Mutating a nanobody against a helix-turn-helix protein from Hyphomicrobiales

The target was a helix-turn-helix domain-containing protein from Hyphomicrobiales, or possibly one domain of it. Its binding site spanned helices and neighbouring loops, with charged, polar and hydrophobic side chains close together.

Target sequence: MSRQKLFNIFSIKFNHTYHLGVWVNLTSEHLRAARALLRWEQTELANKSGVSKPTVARLEAKPGVISAHGPTIAALRSALEHAGIEFLNDGRPGVRLTPRGEV

Starting nanobody (VHH): QVQLVESGGGLVQPGGSLRLSCAASGFTLSEYDMGWFRQDPGKEREFVAALYVPSGNTAYADSVKGRFTISRDNAKNTLYLQMNNPKPEDTAVYYCARYSPTGSEYKPENYDYWGQGTQVTVSS

A model of the two together, with the target as the first chain:
């Protein structure tokens, strides 16, 4: 099983994973929009990501690409993606929510 | 066919210990935030504890902090609530629940699946 074939299978199955294979700079606007779609306060994002609430607040307050160490950015991205957020930057930056719930 | 089944409830003396279990089927438990709630007759369900993903962080109601521990066993797809030093005030039906990933995890309305509950009675 080639690495390219395995990557393609995961990319098809998890569309946002394919986008994660290409660097997507997270912005404060991405974080705020994602929280709005999830109806999360900063506290919920902090709890699920393990990033402190003061850090979340600071990163969201400054417009544009968030400035933080890679592990912090990865933690925020991972928590939001686990909740169903997809980050989009294919010429039209945005976020969308794919609900994870099943009956 | 998502299903949550609580077990391990019963009678316990103050200062003792009891471990509740919540067996999950139809989904991978480690992919969802999970919570424990409890309910006295005639009252609203009360938040007890939560386990968050992907961080692995936990949260507890002030009334149980330091005495109760939420944990999980991914191999058994089972959530636990370890109840140490229970008090008569902890007498309730305990429910496990799966968080729907919108809204506050402290509110029962934001959970999409619930177990049937298990009674814990702490003798006075």
């Amino acid at each position: 099983m080639s690495r390219q074939k395995l990557f393609n299978i995961f990319s098809i199955k998890f569309n946002h994973t394919y986008h994660l294979g290409v660097w997507v700079n997270l912005t404060s606007e991405h974080l705020r929009a994602a929280r709005a779609l999830l109806r999360w306060e900063q506290t919920e994002l902090a709890n699920k990501s393990g990033v402190s609430k003061p850090t979340v607040a600071r990163l969201e307050a400054k417009p544009g690409v968030i400035s933080a160490h890679g592990p912090t950015i990865a933690a925020l991205r991972s928590a939001l993606e686990h909740a169903g957020i997809e980050f989009l930057n294919d010429g039209r930056p945005g976020v969308r929510l794919t609900p994870r719930g099943e009956v | 066919q998502v299903q949550l089944v609580e077990s391990g409830g019963g009678l316990v003396q103050p200062g003792g210990s009891l471990r509740l279990s919540c067996a999950a089927s139809g989904f991978t438990l480690s992919e969802y935030d999970m919570g424990w709630f409890r309910q006295d007759p005639g009252k609203e369900r009360e938040f007890v504890a939560a386990l968050y993903v992907p961080s692995g962080n936990t949260a507890y109601a002030d009334s149980v902090k330091g005495r109760f521990t939420i944990s999980r066993d991914n191999a058994k797809n089972t959530l636990y609530l370890q109840m140490n030093n229970p008090k008569p005030e902890d007498t309730a039906v305990y429910y496990c629940a799966r968080y729907s990933p919108t809204g506050s995890e402290y509110k029962p309305e934001n959970y999409d699946y619930w177990g049937q509950g298990t009674q814990v009675t702490v003798s006075s």

Nothing was measured experimentally, so all structures and binding effects here are computational predictions. Each candidate was built on the best design so far, which I call the reference. Mutations always belong to the binder, and numbering runs sequentially along each chain, with no antibody scheme.

The first candidate combined Y52D in CDR2 with P101R in CDR3. With these in place, the binder was predicted to fall far behind the starting design. Binder Y52 had rested against target N47 and K48 and hydrogen bonded to N47, while binder P101 sat on target A83 and bonded to W40 through its backbone. The mutant could not be placed reliably. Losing both rings may have cost packing, but neither mutation could be singled out.

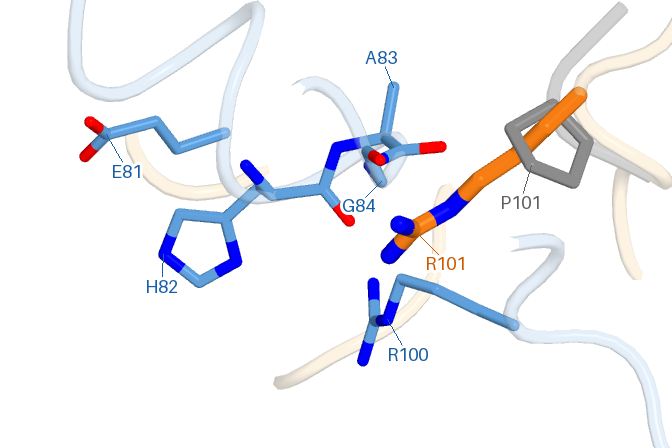
P101R overlaid on the starting pose near target H82, A83 and R100, with the old side chain gray, the new one orange and target residues blue. Only one of the repeated predictions is pictured each time, with dashes for its possible hydrogen bonds; the text follows the consensus of the predictions, so the two can differ.

D33F, N57S and P101L, one in each CDR, were likely a major setback. Binder D33 had formed a salt bridge with target K48, and binder N57 had hydrogen bonded to the backbone of target N47. No dependable pose emerged, but phenylalanine cannot supply the lost charge, serine has a shorter reach, and leucine lacks proline's backbone restraint. Any of these could have mattered.

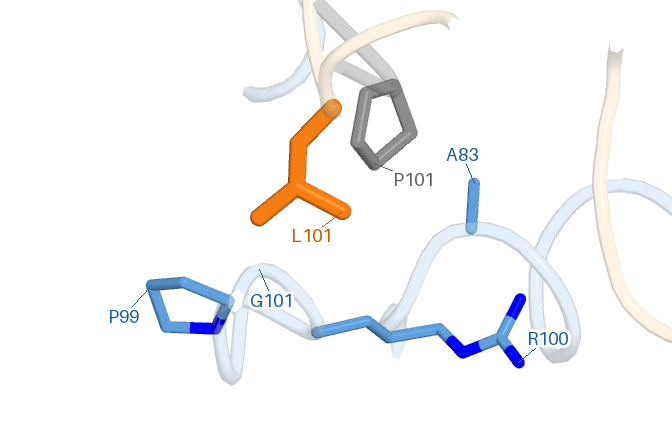
P101L overlaid on the starting pose beside target A83, P99, R100 and G101.

Following Y32Q in CDR1 and S104Y in CDR3, predicted binding was much weaker. Binder Y32 had only grazed target R100, whereas binder S104 had hydrogen bonded to target E44. Tyrosine holds its hydroxyl much farther out than serine and might have missed that bond, although the pose was too uncertain to tell.

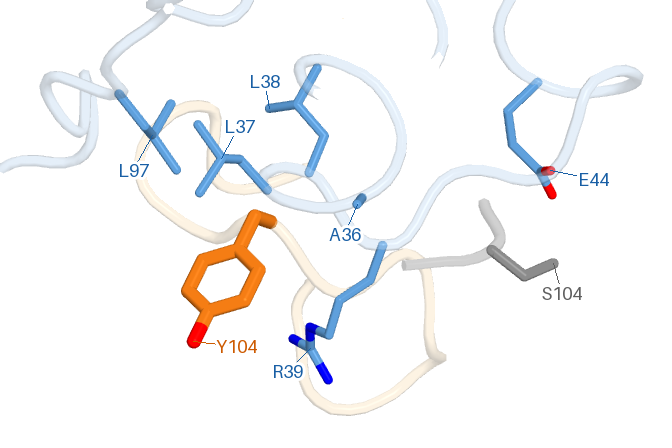
S104Y overlaid on the starting pose near target L38, R39 and E44.

Y32R with S55L in CDR2 was likely very detrimental relative to the reference. Binder S55 had nestled against target S49 while hydrogen bonding to the target backbone at N47 and K48. The new complex was poorly defined. Leucine is bulkier and has no hydroxyl for that polar edge, and the added arginine may have been repelled by target R100.

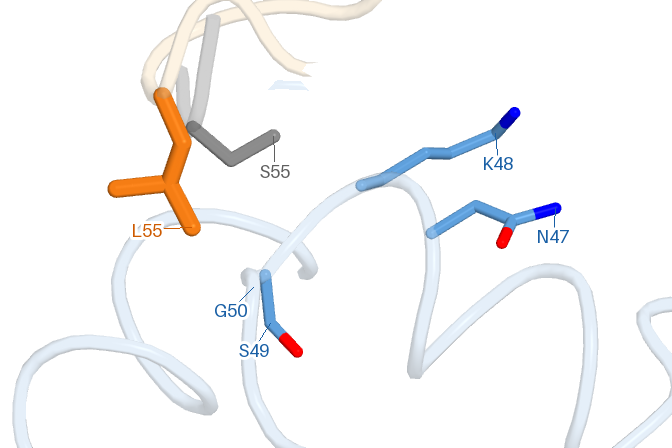
S55L overlaid on the starting pose beside target N47, K48, S49 and G50.

With S55G and the CDR3 mutation Y113R in place, the modelled binder appeared to underperform the reference badly. Glycine removed the serine side chain, and arginine replaced a ring that had leaned on target E102. Pairing arginine with that glutamate sounds attractive, but there was no trustworthy pose to support it. The starting design remained the reference.

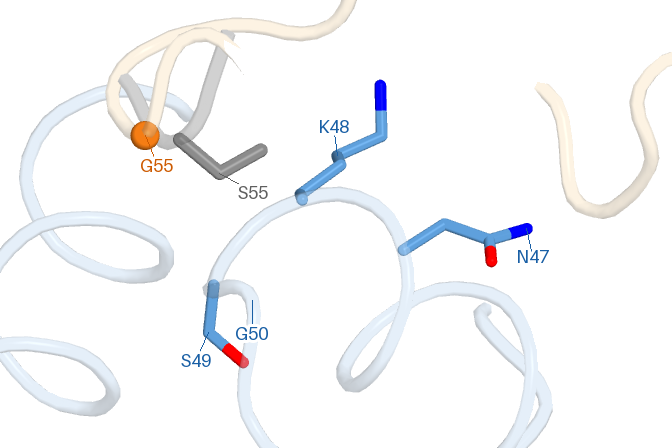
S55G with target N47, K48, S49 and G50.

V53T in CDR2 with S100T and P101Y in CDR3 was likely an improvement, and this candidate became the reference. Binder Y101 kept proline's contacts with target W40 and A83, added packing on target H82 and R100, and hydrogen bonded to H82. Tyrosine suits such a surface by offering both a flat face and a polar tip. Binder T53 settled against target H82, where valine had only brushed K48, and binder position 100, previously without a steady partner, gained packing and a backbone hydrogen bond with target G101.

Elsewhere, binder D112 bonded to the backbone of target E102, binder E31 lost its salt bridge to target R100, and binder T102 traded its earlier contacts with target L38 and R39 for packing on R39. Broader coverage around target H82 plausibly outweighed the losses, though the gain belonged to the mutations as a group.

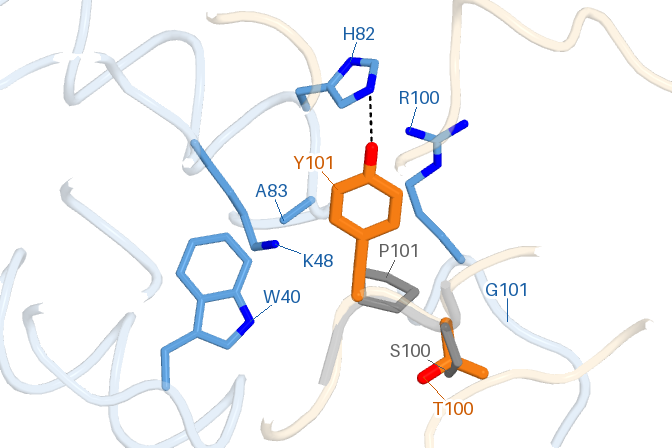
P101Y and S100T with target W40, H82, A83, R100 and G101.

Following D33W, S55T and S104W, the binder was expected to bind far more weakly than the new reference. D33W removed the salt bridge to target K48, S55T added a branch close to the target backbone, and S104W put a large ring where serine now just skimmed target R39 and E44. Lost charge pairing and crowding were both plausible, but no reliable pose distinguished them.

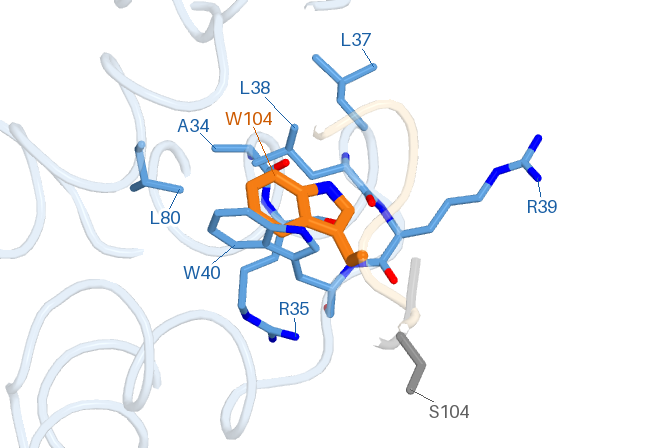
S104W overlaid on the reference pose near target L38, R39 and W40.

E31F, D33N and S104R together were likely highly detrimental to binding, and their contacts could not be modelled with confidence. Binder E31 had used its backbone to bond to target H82 and R100, which phenylalanine could in principle also do. D33N preserved size but removed the charge facing target K48. Each mutation made the binder more positive, perhaps a poor match for the target's K48 and R100.

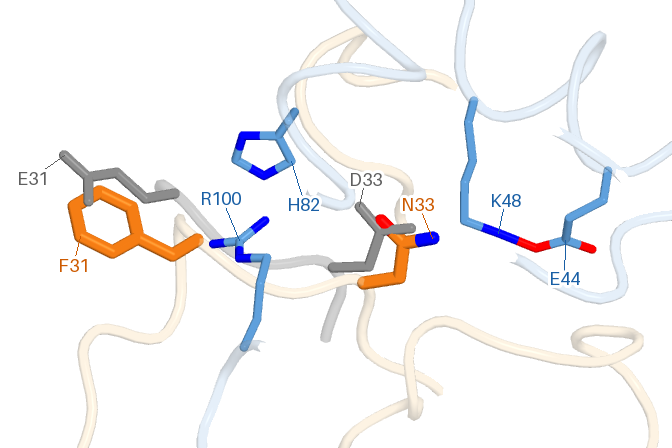
E31F and D33N with target E44, K48, H82 and R100.

With Y32H and the CDR3 mutation R98Y in place, the binder was predicted to trail the reference by a wide margin. Binder Y32 had by now been packing against and hydrogen bonding to target R100, which binder R98 scarcely reached. No clear pose resulted. Histidine may have covered the arginine less well, or R98Y may have disturbed the base of CDR3.

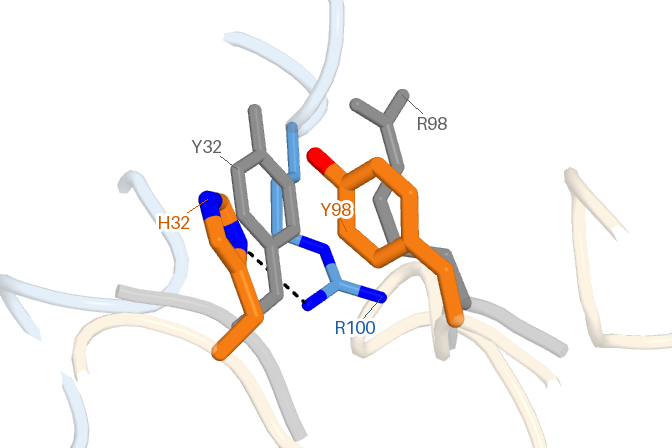
Y32H and R98Y beside target R100.

E31N in CDR1 with E105S in CDR3 was likely a step forward, and both were carried into the reference. Binder N31 made the same backbone bonds to target H82 and R100 as glutamate had. Binder S105 gave up a salt bridge to target K48 but bonded to target E44 through both backbone and side chain. Binder Y106 picked up a hydrogen bond to target N47, while binder Y52 and S55 lost theirs. In the starting design, binder E105 had also sat close to the negative target E44, so a small neutral donor may have suited this spot better.

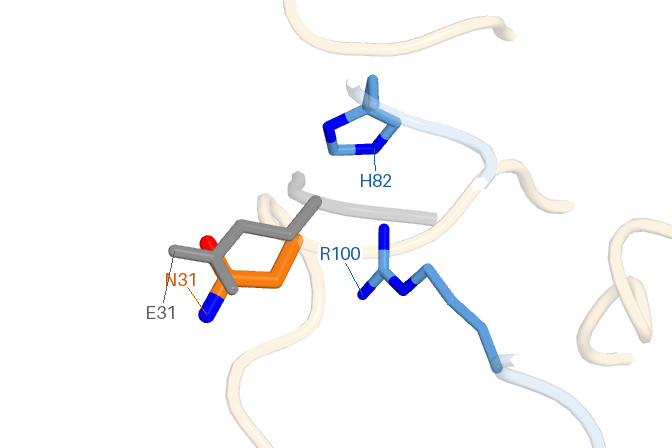
E31N beside target H82 and R100.

Following Y99D and D112A, both in CDR3, the binder was predicted to bind more strongly, making this the next reference. Binder Y99 had hydrogen bonded to target W40 and lain against K48. Aspartate instead formed a salt bridge with that lysine, alongside binder D33, despite the nearby negative charge of target E44. D112A removed only a faint contact with target E102. The extra charge pairing seemed the likelier explanation, but the mutations were not tested separately.

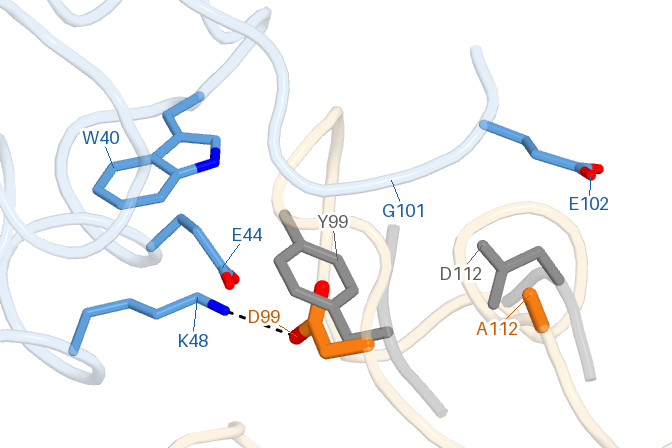
Y99D and D112A with target W40, E44, K48 and E102.

T53G with D99R was likely very harmful to binding relative to the reference. Binder R99 formed a salt bridge with target E44 but brought a positive charge close to target K48. Binder G53 lost threonine's packing on target H82, binder P54 also came away from it, and CDR1 lost contacts with target R100. This suggested that engaging E44 could not compensate for disrupting the target's K48 and H82 patches.

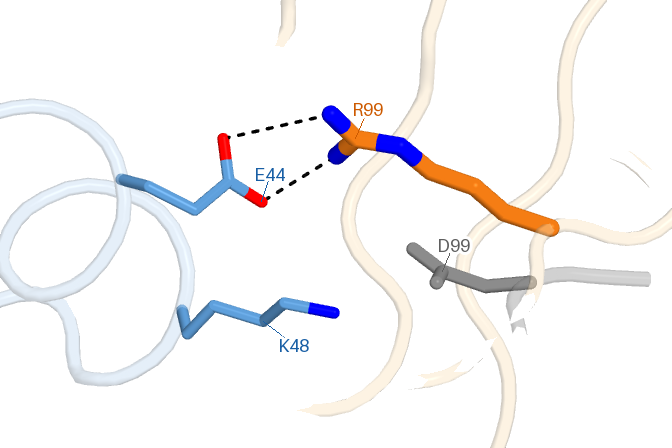
D99R with target E44 and K48.

With Y52R and Y101W in place, the binder appeared far weaker than the reference in the predictions, and had no well-defined pose. Y52R put a positive charge where a ring had covered target N47 and K48. Y101W kept an aromatic side chain but enlarged it and removed the hydroxyl, the probable partner of target H82. Either could have been responsible.

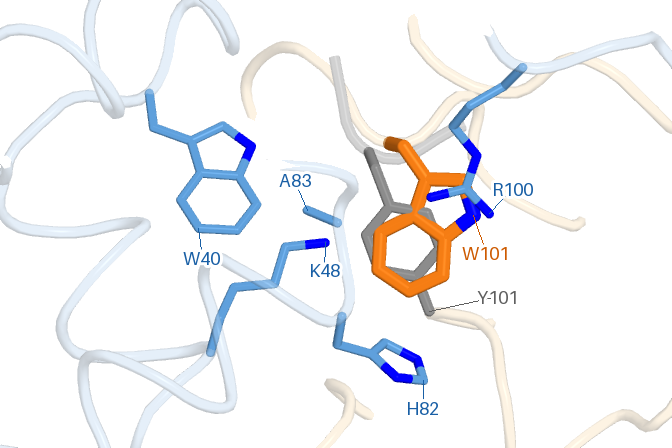
Y101W among target W40, K48, H82, A83 and R100.

Y32N with S104M was likely a wash, so the reference stayed. Binder N32 hydrogen bonded to target R100 in place of tyrosine's packing. Binder M104 lay against target W40, E41 and E44, where serine had made little contact, while the bond from binder Y106 to target N47 disappeared. Gains and losses may have balanced. Position 104 apparently had room for a larger side chain, at least a flexible, uncharged one.

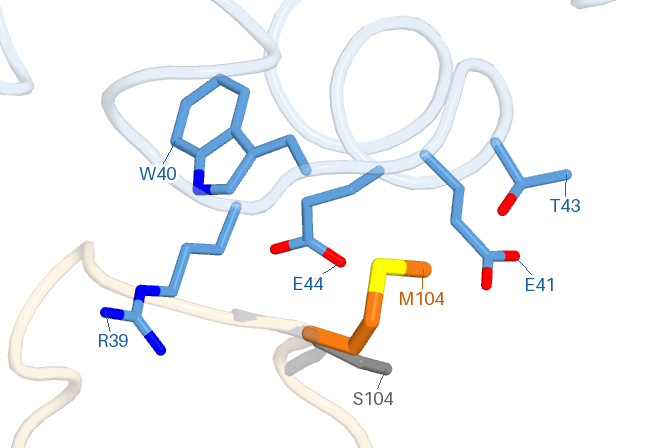
S104M with target R39, W40, E41 and E44.

Following N31E and T53V, which restored the starting residues, the binder was predicted to bind about as strongly as before, and the reference was kept. Binder E31 retained the backbone bonds to target H82 and R100, and binder V53 packed on H82 as threonine had. Unless the reversions offset each other, the earlier gains probably owed more to E105S and to the S100T and P101Y pair.

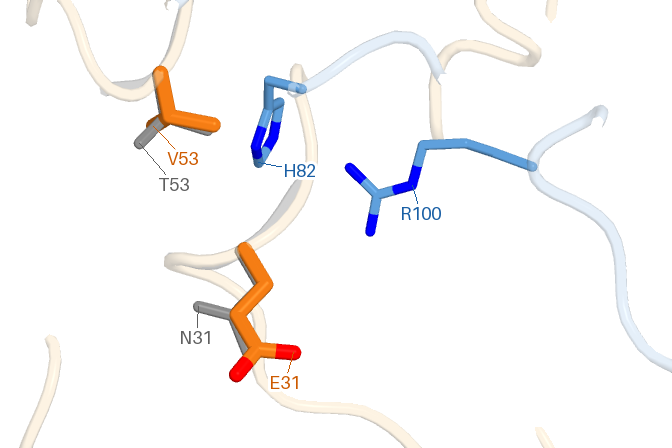
N31E and T53V with target H82 and R100.

S55H with S104K was likely strongly detrimental compared with the reference. Binder K104 gained a salt bridge to target E41, and binder H55 bonded to the target backbone at S49 instead of K48. However, binder T53 and P54 lost their packing on target H82, as did binder N57 on target G50. The larger histidine may have pushed CDR2 out of place, at a cost the new salt bridge did not repay.

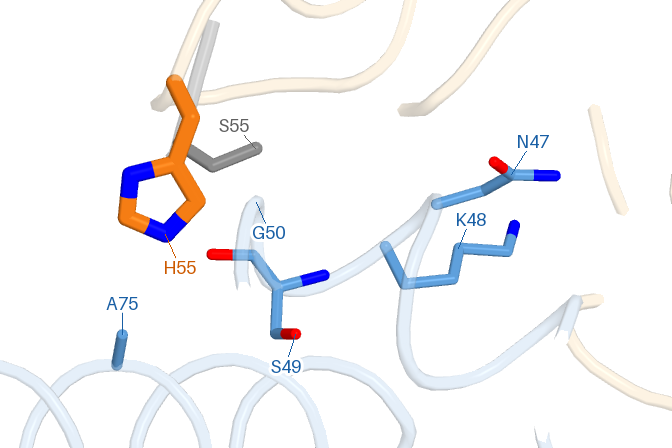
S55H beside target N47, K48, S49 and G50.

The best design overall was the eleventh candidate, carrying E31N, V53T, Y99D, S100T, P101Y, E105S and D112A. It was predicted to bind far better than the starting nanobody, and its interface was modelled with confidence.

Final sequence: QVQLVESGGGLVQPGGSLRLSCAASGFTLSNYDMGWFRQDPGKEREFVAALYTPSGNTAYADSVKGRFTISRDNAKNTLYLQMNNPKPEDTAVYYCARDTYTGSSYKPENYAYWGQGTQVTVSS

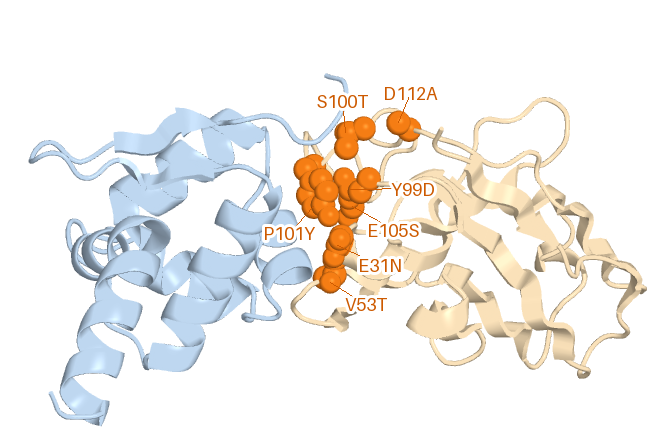
The final complex, with the target pale blue, the binder pale orange and side chains that differ from the start as orange spheres.

For this target, the predictions favored surrounding its K48 with aspartates at binder positions 33 and 99 and tyrosine at 52. They also favored tyrosine at binder 101 against target H82, A83 and R100, alongside threonine at binder 100, and serine at binder 105 to hydrogen bond with target E44. CDR2 did best lying close to the target, with valine or threonine at 53, proline at 54, serine at 55 and asparagine at 57. Binder T102 and G103 held the edge at target R39 and L38, while binder 31 worked through its backbone and accepted asparagine or glutamate.

The predictions argued against replacing binder D33, Y52 or S55, against arginine at 99, and against arginine, leucine or tryptophan at 101. At binder 104, serine and methionine were tolerated, whereas candidates with aromatic or positive residues fared poorly. All these warnings came from combined mutations, so they are best read as positions to treat carefully, especially where a new contact would cost the hold on target K48 or H82.